Researcher: What is the target, and what are we starting from?

Target sequence: MSKEDTQVIDALYSEKNDLTIYHNQSCSKSLAVLELLREAGYEPRVINYLTETPSPAELASLGLNAKDLLRRTDQLYTDLELSDDLSDQEIFTLLAEHPSLIERPIVVYKGQALICRPPERVWELVQKK

Starting nanobody: EVQLVESGGGVVQPGGSLRLSCAASGSSFIPLAMAWYRQAPGKQRELVALIIFLGGTKSADSVKGRFTISRVNAKDTVYLQMNSLRPEDTALYYCYMLVWQDDGFRSYWGQGTLVTVSS

Backbone model:
Amino acid sequence: MSKEDTQVIDALYSEKNDLTIYHNQSCSKSLAVLELLREAGYEPRVINYLTETPSPAELASLGLNAKDLLRRTDQLYTDLELSDDLSDQEIFTLLAEHPSLIERPIVVYKGQALICRPPERVWELVQKK
Amino acid sequence: EVQLVESGGGVVQPGGSLRLSCAASGSSFIPLAMAWYRQAPGKQRELVALIIFLGGTKSADSVKGRFTISRVNAKDTVYLQMNSLRPEDTALYYCYMLVWQDDGFRSYWGQGTLVTVSS
């Protein structure tokens, strides 16, 4: 990682809000993480990714492993009969077209992102007050 | 696989203007940011201006108000408009691009374009 890479990546991360959750109201783990944050005194920015779907560039900018973002257990994934060797670009495009396949919840804090499954993983990223 | 081609460098008098351009080509990448760096003889390479494609722009204090980075809509091409040029702006100017490719962040550099400001 070059000095210039670090400088530009840091700038990329500084464009994000301090605390954000990509949330699904119908997911018990997503609700649990949102409740944990609010009980601890945080007010996260809530993104309903099913209606405010992130672009491939937005998903890539999270810096997460693309294969971890893809919900392989969803019936839609099975119905699409996709190859097991999708590139990251193909995965991000798929998730932007079919946001129900995005693994959730995703919490972003100070530019770093984490899939909080189980919900308590949120404390790996955010300080419990 | 990704290539950056700079153009627009040259010799100009103090107070003059130049516009640098950088065009990216290639496939299978997601562009995230582009920047211009410069290196004068005997000095370390320094950031001049940066554009984050999903965000805003930033520039070094030494060029603020004189240099503007911009992007051609929906293309992987950026410009650096350099106004009110000074002898201390003389340097080799490099295009830089940050992308997501394969399994992570990747960066690419152009070969550089020389800007000379002399009376």
């Amino acid at each position: 990682m070059s000095k210039e890479d670090t400088q530009v990546i840091d700038a990329l991360y500084s464009e994000k809000n301090d605390l954000t959750i990509y949330h699904n109201q119908s997911c018990s783990k997503s609700l649990a993480v949102l409740e944990l944050l609010r009980e601890a005194g945080y007010e996260p920015r809530v993104i309903n990714y099913l209606t405010e779907t992130p672009s491939p560039a937005e998903l890539a900018s999270l810096g997460l492993n693309a294969k971890d973002l893809l919900r392989r257990t969803d019936q839609l994934y099975t119905d699409l009969e996709l190859s097991d060797d999708l590139s990251d670009q193909e995965i991000f495009t798929l998730l932007a077209e079919h946001p129900s396949l995005i693994e959730r919840p995703i919490v972003v804090y100070k530019g770093q992102a984490l899939i909080c499954r189980p919900p308590e993983r949120v404390w790996e990223l955010v300080q419990k007050k | 696989e990704v290539q950056l081609v700079e153009s627009g460098g040259g010799v100009v008098q103090p107070g003059g203007s130049l516009r640098l351009s950088c065009a990216a080509s290639g496939s299978s990448f997601i562009p995230l940011a582009m920047a211009w760096y410069r290196q004068a003889p005997g000095k370390q390479r320094e950031l001049v201006a940066l554009i984050i494609f999903l965000g805003g722009t930033k520039s070094a204090d030494s060029v603020k108000g004189r240099f503007t980075i911009s992007r051609v809509n929906a293309k992987d091409t950026v410009y650096l408009q350099m106004n009110s040029l000074r002898p201390e702006d003389t340097a080799l100017y490099y295009c830089y691009m940050l992308v997501w490719q394969d399994d992570g962040f990747r960066s690419y550099w152009g070969q550089g374009t020389l800007v000379t400001v002399s009376s």

Modeller: The target is an ArsC/Spx/MgsR family protein from Streptococcus, and the sequence may be only one domain of it. The binder is a nanobody, numbered straight along its chain rather than by an antibody scheme. Structures and verdicts alike are computed, not measured: each call on binding is a prediction from a modelled interface.

Researcher: What does the site look like?

Modeller: It is mostly helical. One target helix offers E4, D5, Q7, V8, I9, A11, L12, Y13 and E15; a second offers P56, A57, E58 and A60; D88, Q89 and F92 lie on a third. So greasy patches sit among acids. In the starting parent, I30 in CDR1 covers target P56, A57, A60, Q89 and F92, while L98 and F105 in CDR3 cover the V8 to Y13 stretch. Binder Y96 hydrogen-bonds to target D5, and framework R45 forms a salt bridge with target E4.

Researcher: Take L32V+F105L first, one mutation in CDR1 and one in CDR3.

Modeller: In the parent, L32 only grazes target L12, A57 and A60, while F105 lies against target I9, L12 and Y13. The variant is disfavored by the calculation, so the parent stays. V32 now rests on L12, but L105 keeps only I9, and W100 loses its packing against D88. The likely reason is that leucine, smaller and not aromatic, covers less of the greasy surface than phenylalanine.

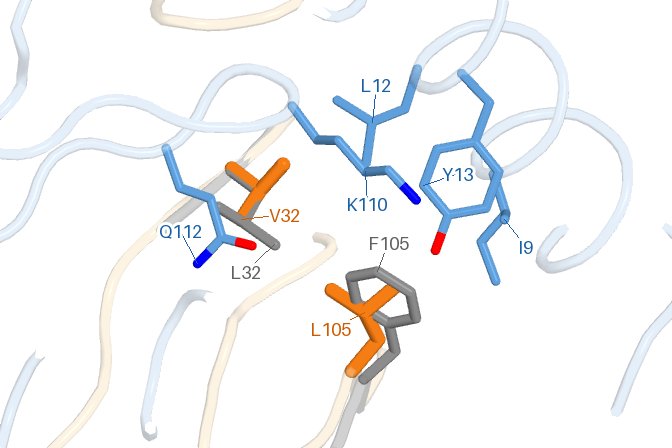
F105L and L32V, with old side chains gray, new ones orange and target residues including I9, L12 and Y13 blue. These views use one predicted model apiece and draw its polar contacts as dashes; some don't hold up in repeat predictions, and the text doesn't count them.

Researcher: Next is G56R+D102G, in CDR2 and CDR3.

Modeller: G56 just brushes target E15, and D102 sits lightly beside target D88, acid near acid. Predicted binding is greatly improved, and this variant becomes the parent. R56 lies along E15 and also hydrogen-bonds to it through its backbone. G102 makes backbone hydrogen bonds to target Q89. Nearby, D103 now contacts S87 and hydrogen-bonds to the backbone of D88, while W100 gives up its hydrogen bond to D88 and packs on Q89. Charge probably explains much of this: a positive side chain arrives near one acid and a negative one leaves another. The two mutations came together, so their shares are unknown.

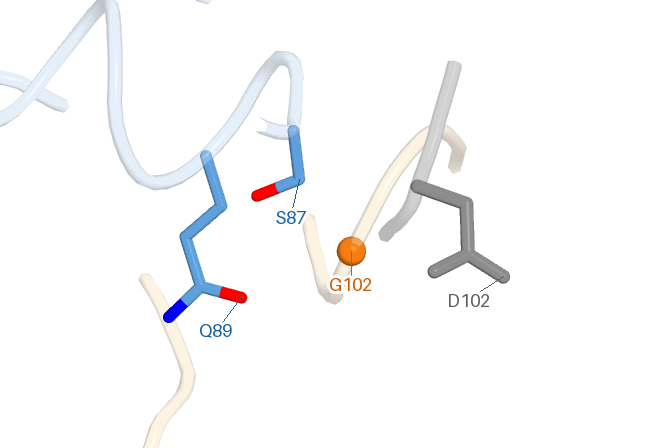
D102G in CDR3, beside target residues S87 and Q89.

Researcher: What about I30D+F105N?

Modeller: In the new parent, I30 sits against target P56, A57, Q89 and F92, and F105 still covers I9, L12 and Y13. Predicted affinity decreases sharply, and the parent is kept. The model settles on no reliable placement, so there are no new contacts to read. A charged and a polar side chain probably suit these greasy patches poorly.

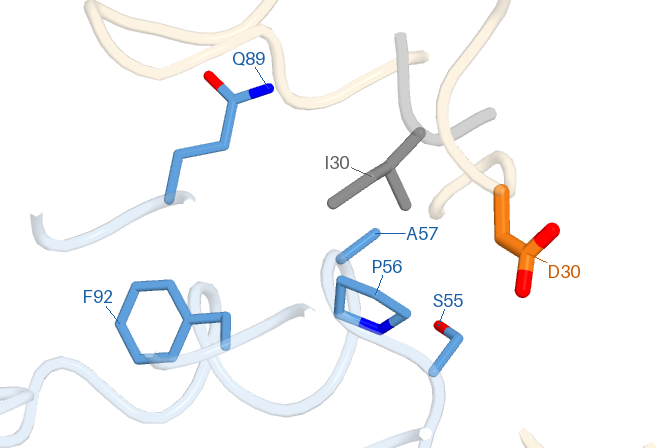
I30D in CDR1, with target residues S55, P56, A57, Q89 and F92.

Researcher: And Y96H+F105L, both in CDR3?

Modeller: Y96 hydrogen-bonds to target D5 and rests on V8; F105 has its usual three partners, I9, L12 and Y13. This pair is predicted to impair binding, so the parent does not change. H96 keeps both of Y96's contacts, whereas L105 again holds only I9. Around them, L47 loses target Q7, L50 loses V8 and I52 loses E15, despite a few new contacts elsewhere. The smaller side chain at 105 is a plausible cause, though H96 could contribute.

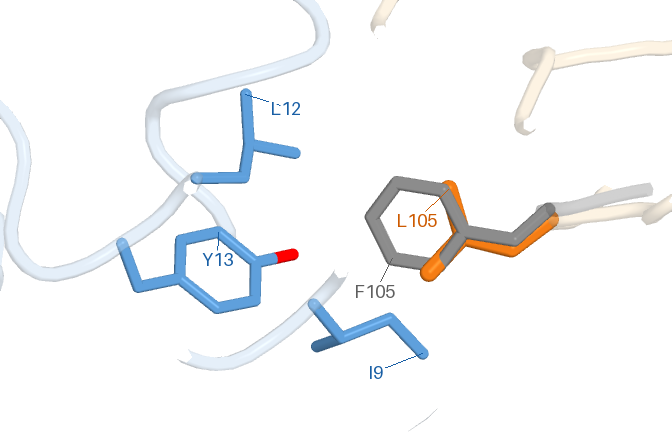
F105L in CDR3, facing target residues I9, L12 and Y13.

Researcher: Now two neighbors in CDR1, P31S+L32Q.

Modeller: P31 makes only slight contact with target A57, and L32 packs against the same alanine. The calculation strongly disfavors the variant, and the parent carries on. No dependable pose emerges, so the contacts cannot explain the result. One inference is that polar glutamine is a poor match for a position facing alanine.

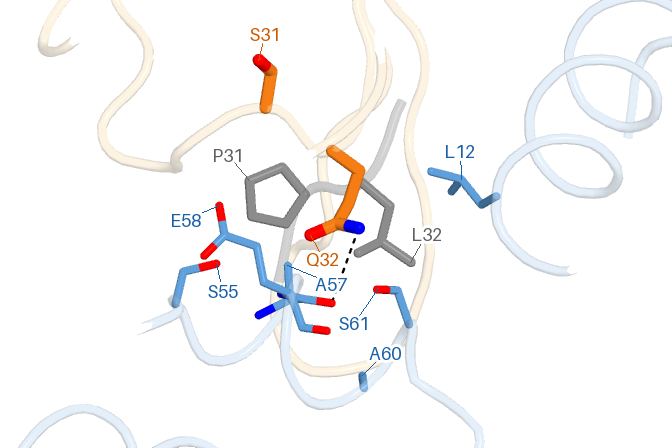
L32Q and P31S in CDR1, near target residues L12, A57, A60 and S61.

Researcher: Then W100Y+D103N, at the tip of CDR3.

Modeller: W100 packs against target A60, D88, Q89 and F92. D103 touches S87 and D88 and hydrogen-bonds to the backbone of D88, but its negative charge sits close to that acid. Predicted binding is improved, a plain step rather than a huge one, and this variant is the new parent. Y100 keeps A60, D88 and F92, lets Q89 go, and hydrogen-bonds to D88. N103 holds all of D103's contacts without the charge, and G102 gains a backbone hydrogen bond with D88. Easing the repulsion at D88 likely helps, but the variant does not separate the two mutations.

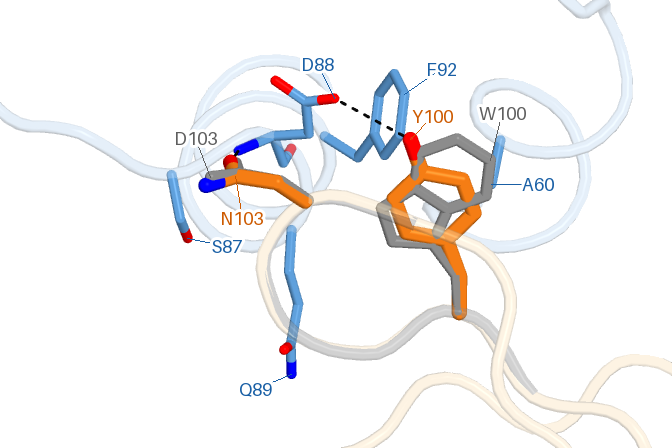
W100Y and D103N, with target residues A60, S87, D88, Q89 and F92.

Researcher: How does P31L+L98D do?

Modeller: P31 still only skims target A57, while L98 is tucked against V8 and I9. Predicted affinity falls steeply, and the parent stands. L31 touches A57 as lightly as before; D98 keeps I9 but loses V8. The whole pose shifts, and the framework lets go: Y37 loses E4 and Q7, and R45 loses its salt bridge with E4. An acid is probably costly among greasy neighbors.

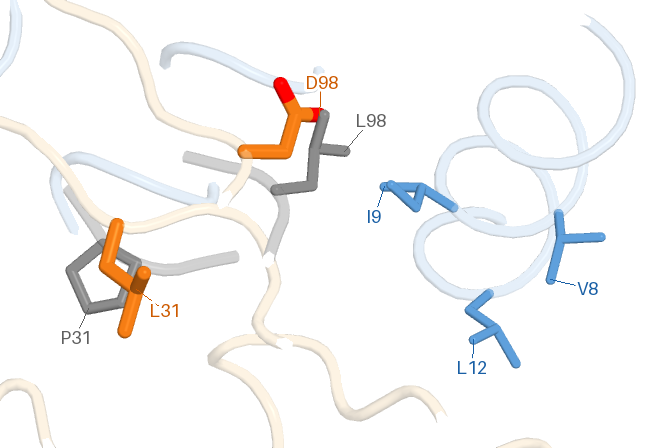
L98D and P31L, with target residues V8, I9 and L12.

Researcher: F29W+F105I puts a different branched side chain at 105.

Modeller: F29 has only a faint contact with target Q89, and F105 covers I9, L12 and Y13. The variant is predicted to impair binding badly, leaving the parent in place. W29 touches Q89 no more than F29 did. I105 merely grazes I9 and Y13 and misses L12, while R56 loses its backbone hydrogen bond to E15. As with leucine, the likely problem is a lost aromatic surface, although the part played by W29 is unresolved.

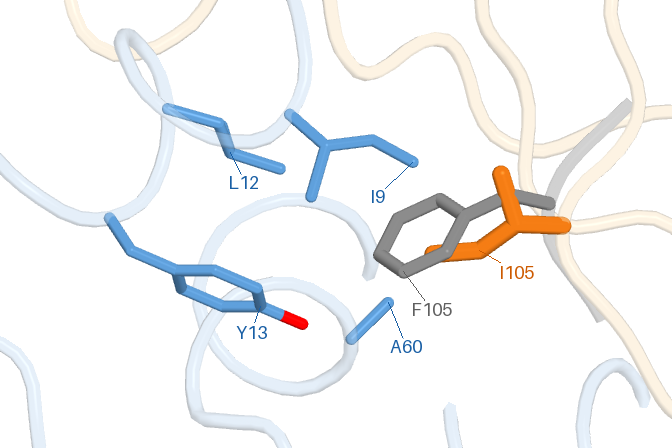
F105I in CDR3, among target residues I9, L12, Y13 and A60.

Researcher: And G55H+R56H in CDR2?

Modeller: G55 lightly touches target E15. R56 does more there: it packs on E15, forms a salt bridge with it, and adds a backbone hydrogen bond. Predicted binding is heavily reduced, so the parent remains. H55 finds no lasting partner. H56 still packs on E15 and hydrogen-bonds to it, but the salt bridge is gone. Nearby, F53 picks up L12, A57 and E58 as L54 drops A57 and E58. Histidine is mostly uncharged at neutral pH, so it probably answers E15 less well than arginine; the bulk added at 55 may matter too.

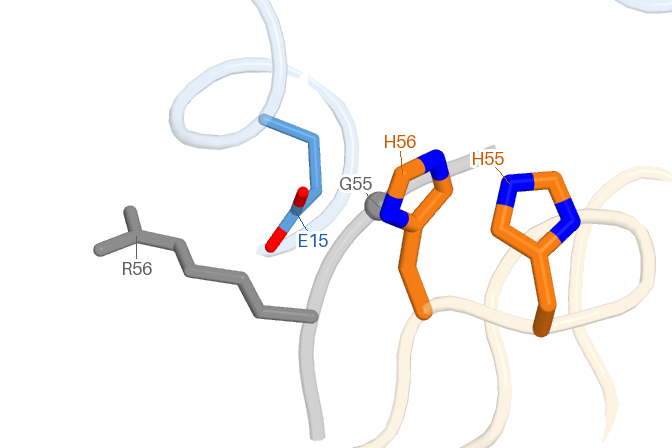
R56H and G55H in CDR2, beside target residue E15.

Researcher: G102D+N103D places two acids side by side.

Modeller: G102 makes backbone hydrogen bonds with target D88 and Q89, and N103 packs on S87 and D88 while hydrogen-bonding to D88's backbone. The calculation disfavors the change by a wide margin; the parent is retained. D102 keeps a backbone bond to D88 but loses Q89. D103 swings to N65, with its charge again near D88, and S28 loses its backbone bond to Q89. Repulsion between acids is the likeliest reason.

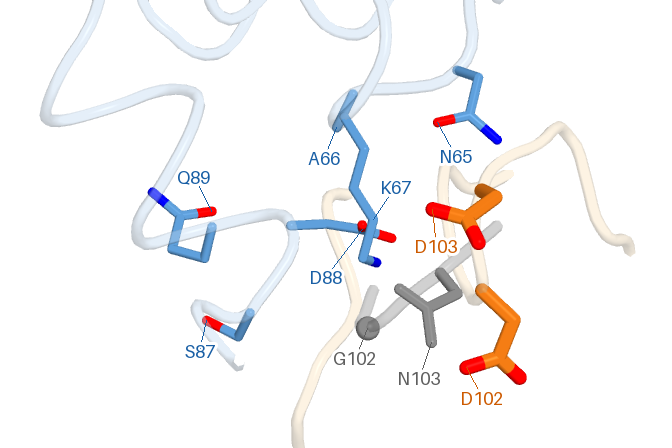
N103D and G102D, with target residues N65, S87, D88 and Q89.

Researcher: What of I30N+Y100M?

Modeller: I30 lies on target P56, A57, Q89 and F92; Y100 packs on A60, D88 and F92 and hydrogen-bonds to D88. Predicted affinity drops sharply, and the parent holds. Neither new residue keeps a steady contact, and the pose shifts, with L32 moving from A57 to L12. Asparagine is probably too polar for the greasy pocket, and methionine cannot replace tyrosine's hydrogen bond.

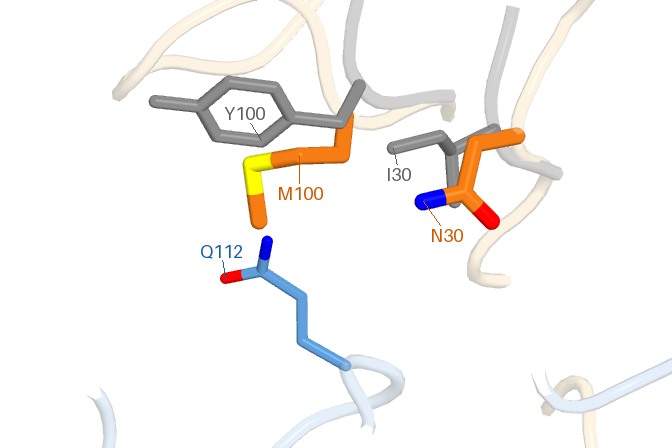
I30N and Y100M, with target residue Q112 drawn.

Researcher: I30F+G102T keeps position 30 greasy.

Modeller: The old contacts are the same as before: I30 on P56, A57, Q89 and F92, and G102 bonded through its backbone to D88 and Q89. Predicted binding is much reduced, so the parent is unchanged. F30 retains all four of I30's partners, but T102 has no steady contact. The backbone bonds from S28 to Q89 and from R56 to E15 also vanish. The visible damage centers on 102, where a side chain may not fit, yet the pairing leaves F30 untested by itself.

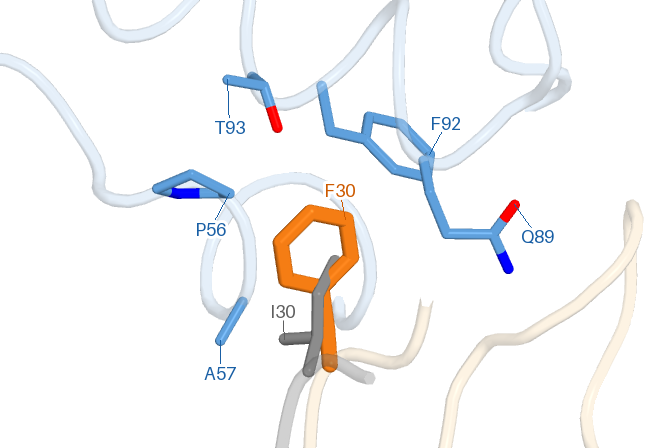
I30F in CDR1, with target residues P56, A57, Q89, F92 and T93.

Researcher: I30H+Y96V?

Modeller: I30 has that same greasy setting, and Y96 hydrogen-bonds to target D5 and rests on V8. It is strongly disfavored by the calculation, and the parent survives. The model gives no trustworthy pose, so any reason is tentative: valine has no side-chain group to hydrogen-bond with D5, and histidine is more polar than isoleucine.

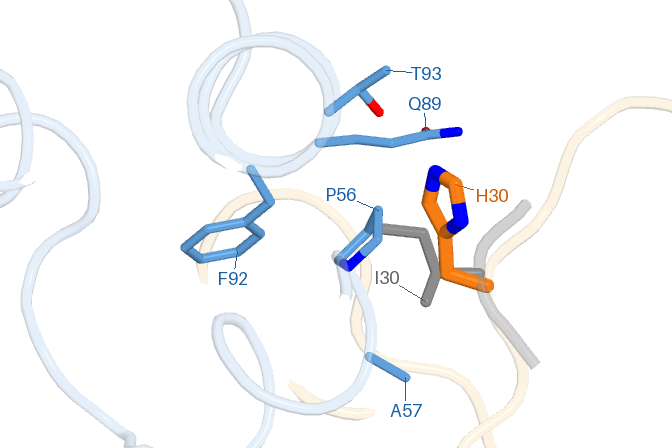
I30H in CDR1, near target residues P56, A57, Q89 and F92.

Researcher: L50D+Y96E, then.

Modeller: L50 packs on target V8, and Y96 serves D5 and V8. Predicted binding is severely reduced; the parent stays. Both new acids lose steady contact, Y37 and L47 let go of Q7, and I52 leaves E15. Negative side chains probably clash in charge with nearby E4 and D5.

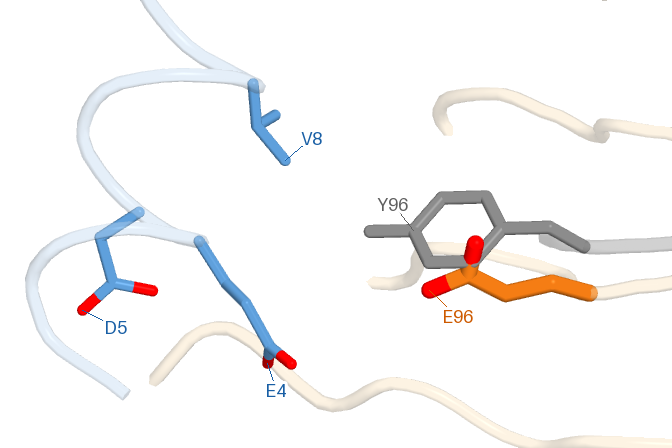
Y96E in CDR3, beside target residues E4, D5 and V8.

Researcher: And F29M+Y100F?

Modeller: F29 barely meets target Q89, while Y100 packs on A60, D88 and F92 with a hydrogen bond to D88. This variant is predicted to impair binding greatly, and the parent is kept. No firm pose is available. Phenylalanine lacks the hydroxyl that lets tyrosine hydrogen-bond, which may be the cause, but M29 changes at the same time.

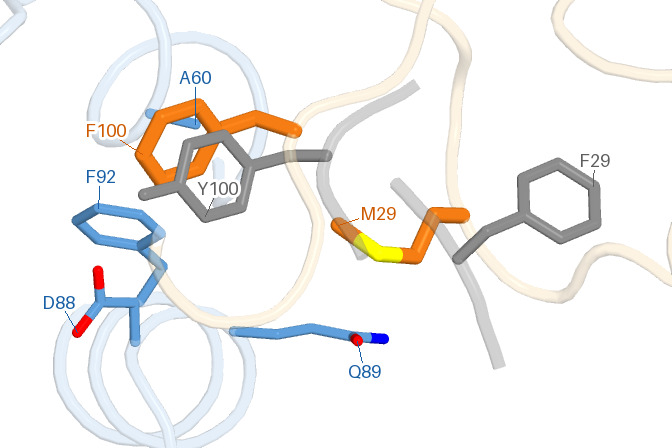
Y100F and F29M, with target residues A60, D88, Q89 and F92.

Researcher: Which design comes out on top?

Modeller: The parent from W100Y+D103N, which also carries G56R+D102G. Its predicted binding is far better than the starting design's, and its modelled interface is confident.

Final nanobody: EVQLVESGGGVVQPGGSLRLSCAASGSSFIPLAMAWYRQAPGKQRELVALIIFLGRTKSADSVKGRFTISRVNAKDTVYLQMNSLRPEDTALYYCYMLVYQGNGFRSYWGQGTLVTVSS

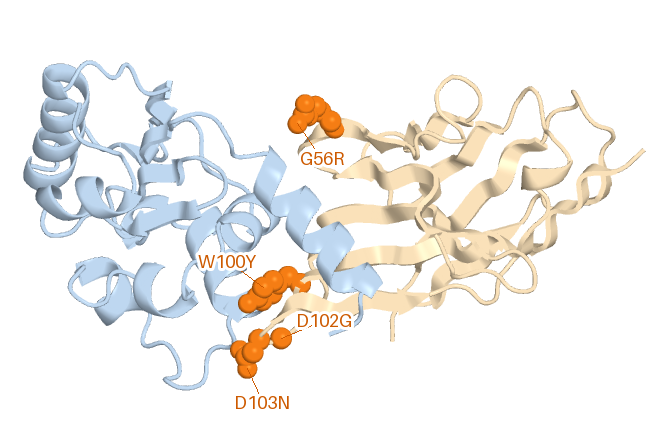
The whole final complex, target pale blue and binder pale orange, with side chains changed from the start as orange spheres.

Researcher: So what does this target want from a binder?

Modeller: The predictions favor greasy side chains over the helical patches: I30 across P56, A57 and F92, and L50 and L98 near V8 and I9. At 105 they favor phenylalanine, since leucine, isoleucine and asparagine all appear in weaker variants. Around the acids, they favor arginine at 56 for E15, and tyrosine at 96 and 100 for D5 and D88. They also favor glycine at 102, where backbone bonding matters, and uncharged asparagine at 103.

Researcher: And what should be avoided?

Modeller: Chiefly, new acids facing this acidic surface, and polar or charged replacements at the greasy contacts. Keep the doubt, though: every variant carries two mutations, so F30 and H96, which preserve the old contacts, are not ruled out individually. Positions 29 and 31 touch little, and their own effects remain unclear.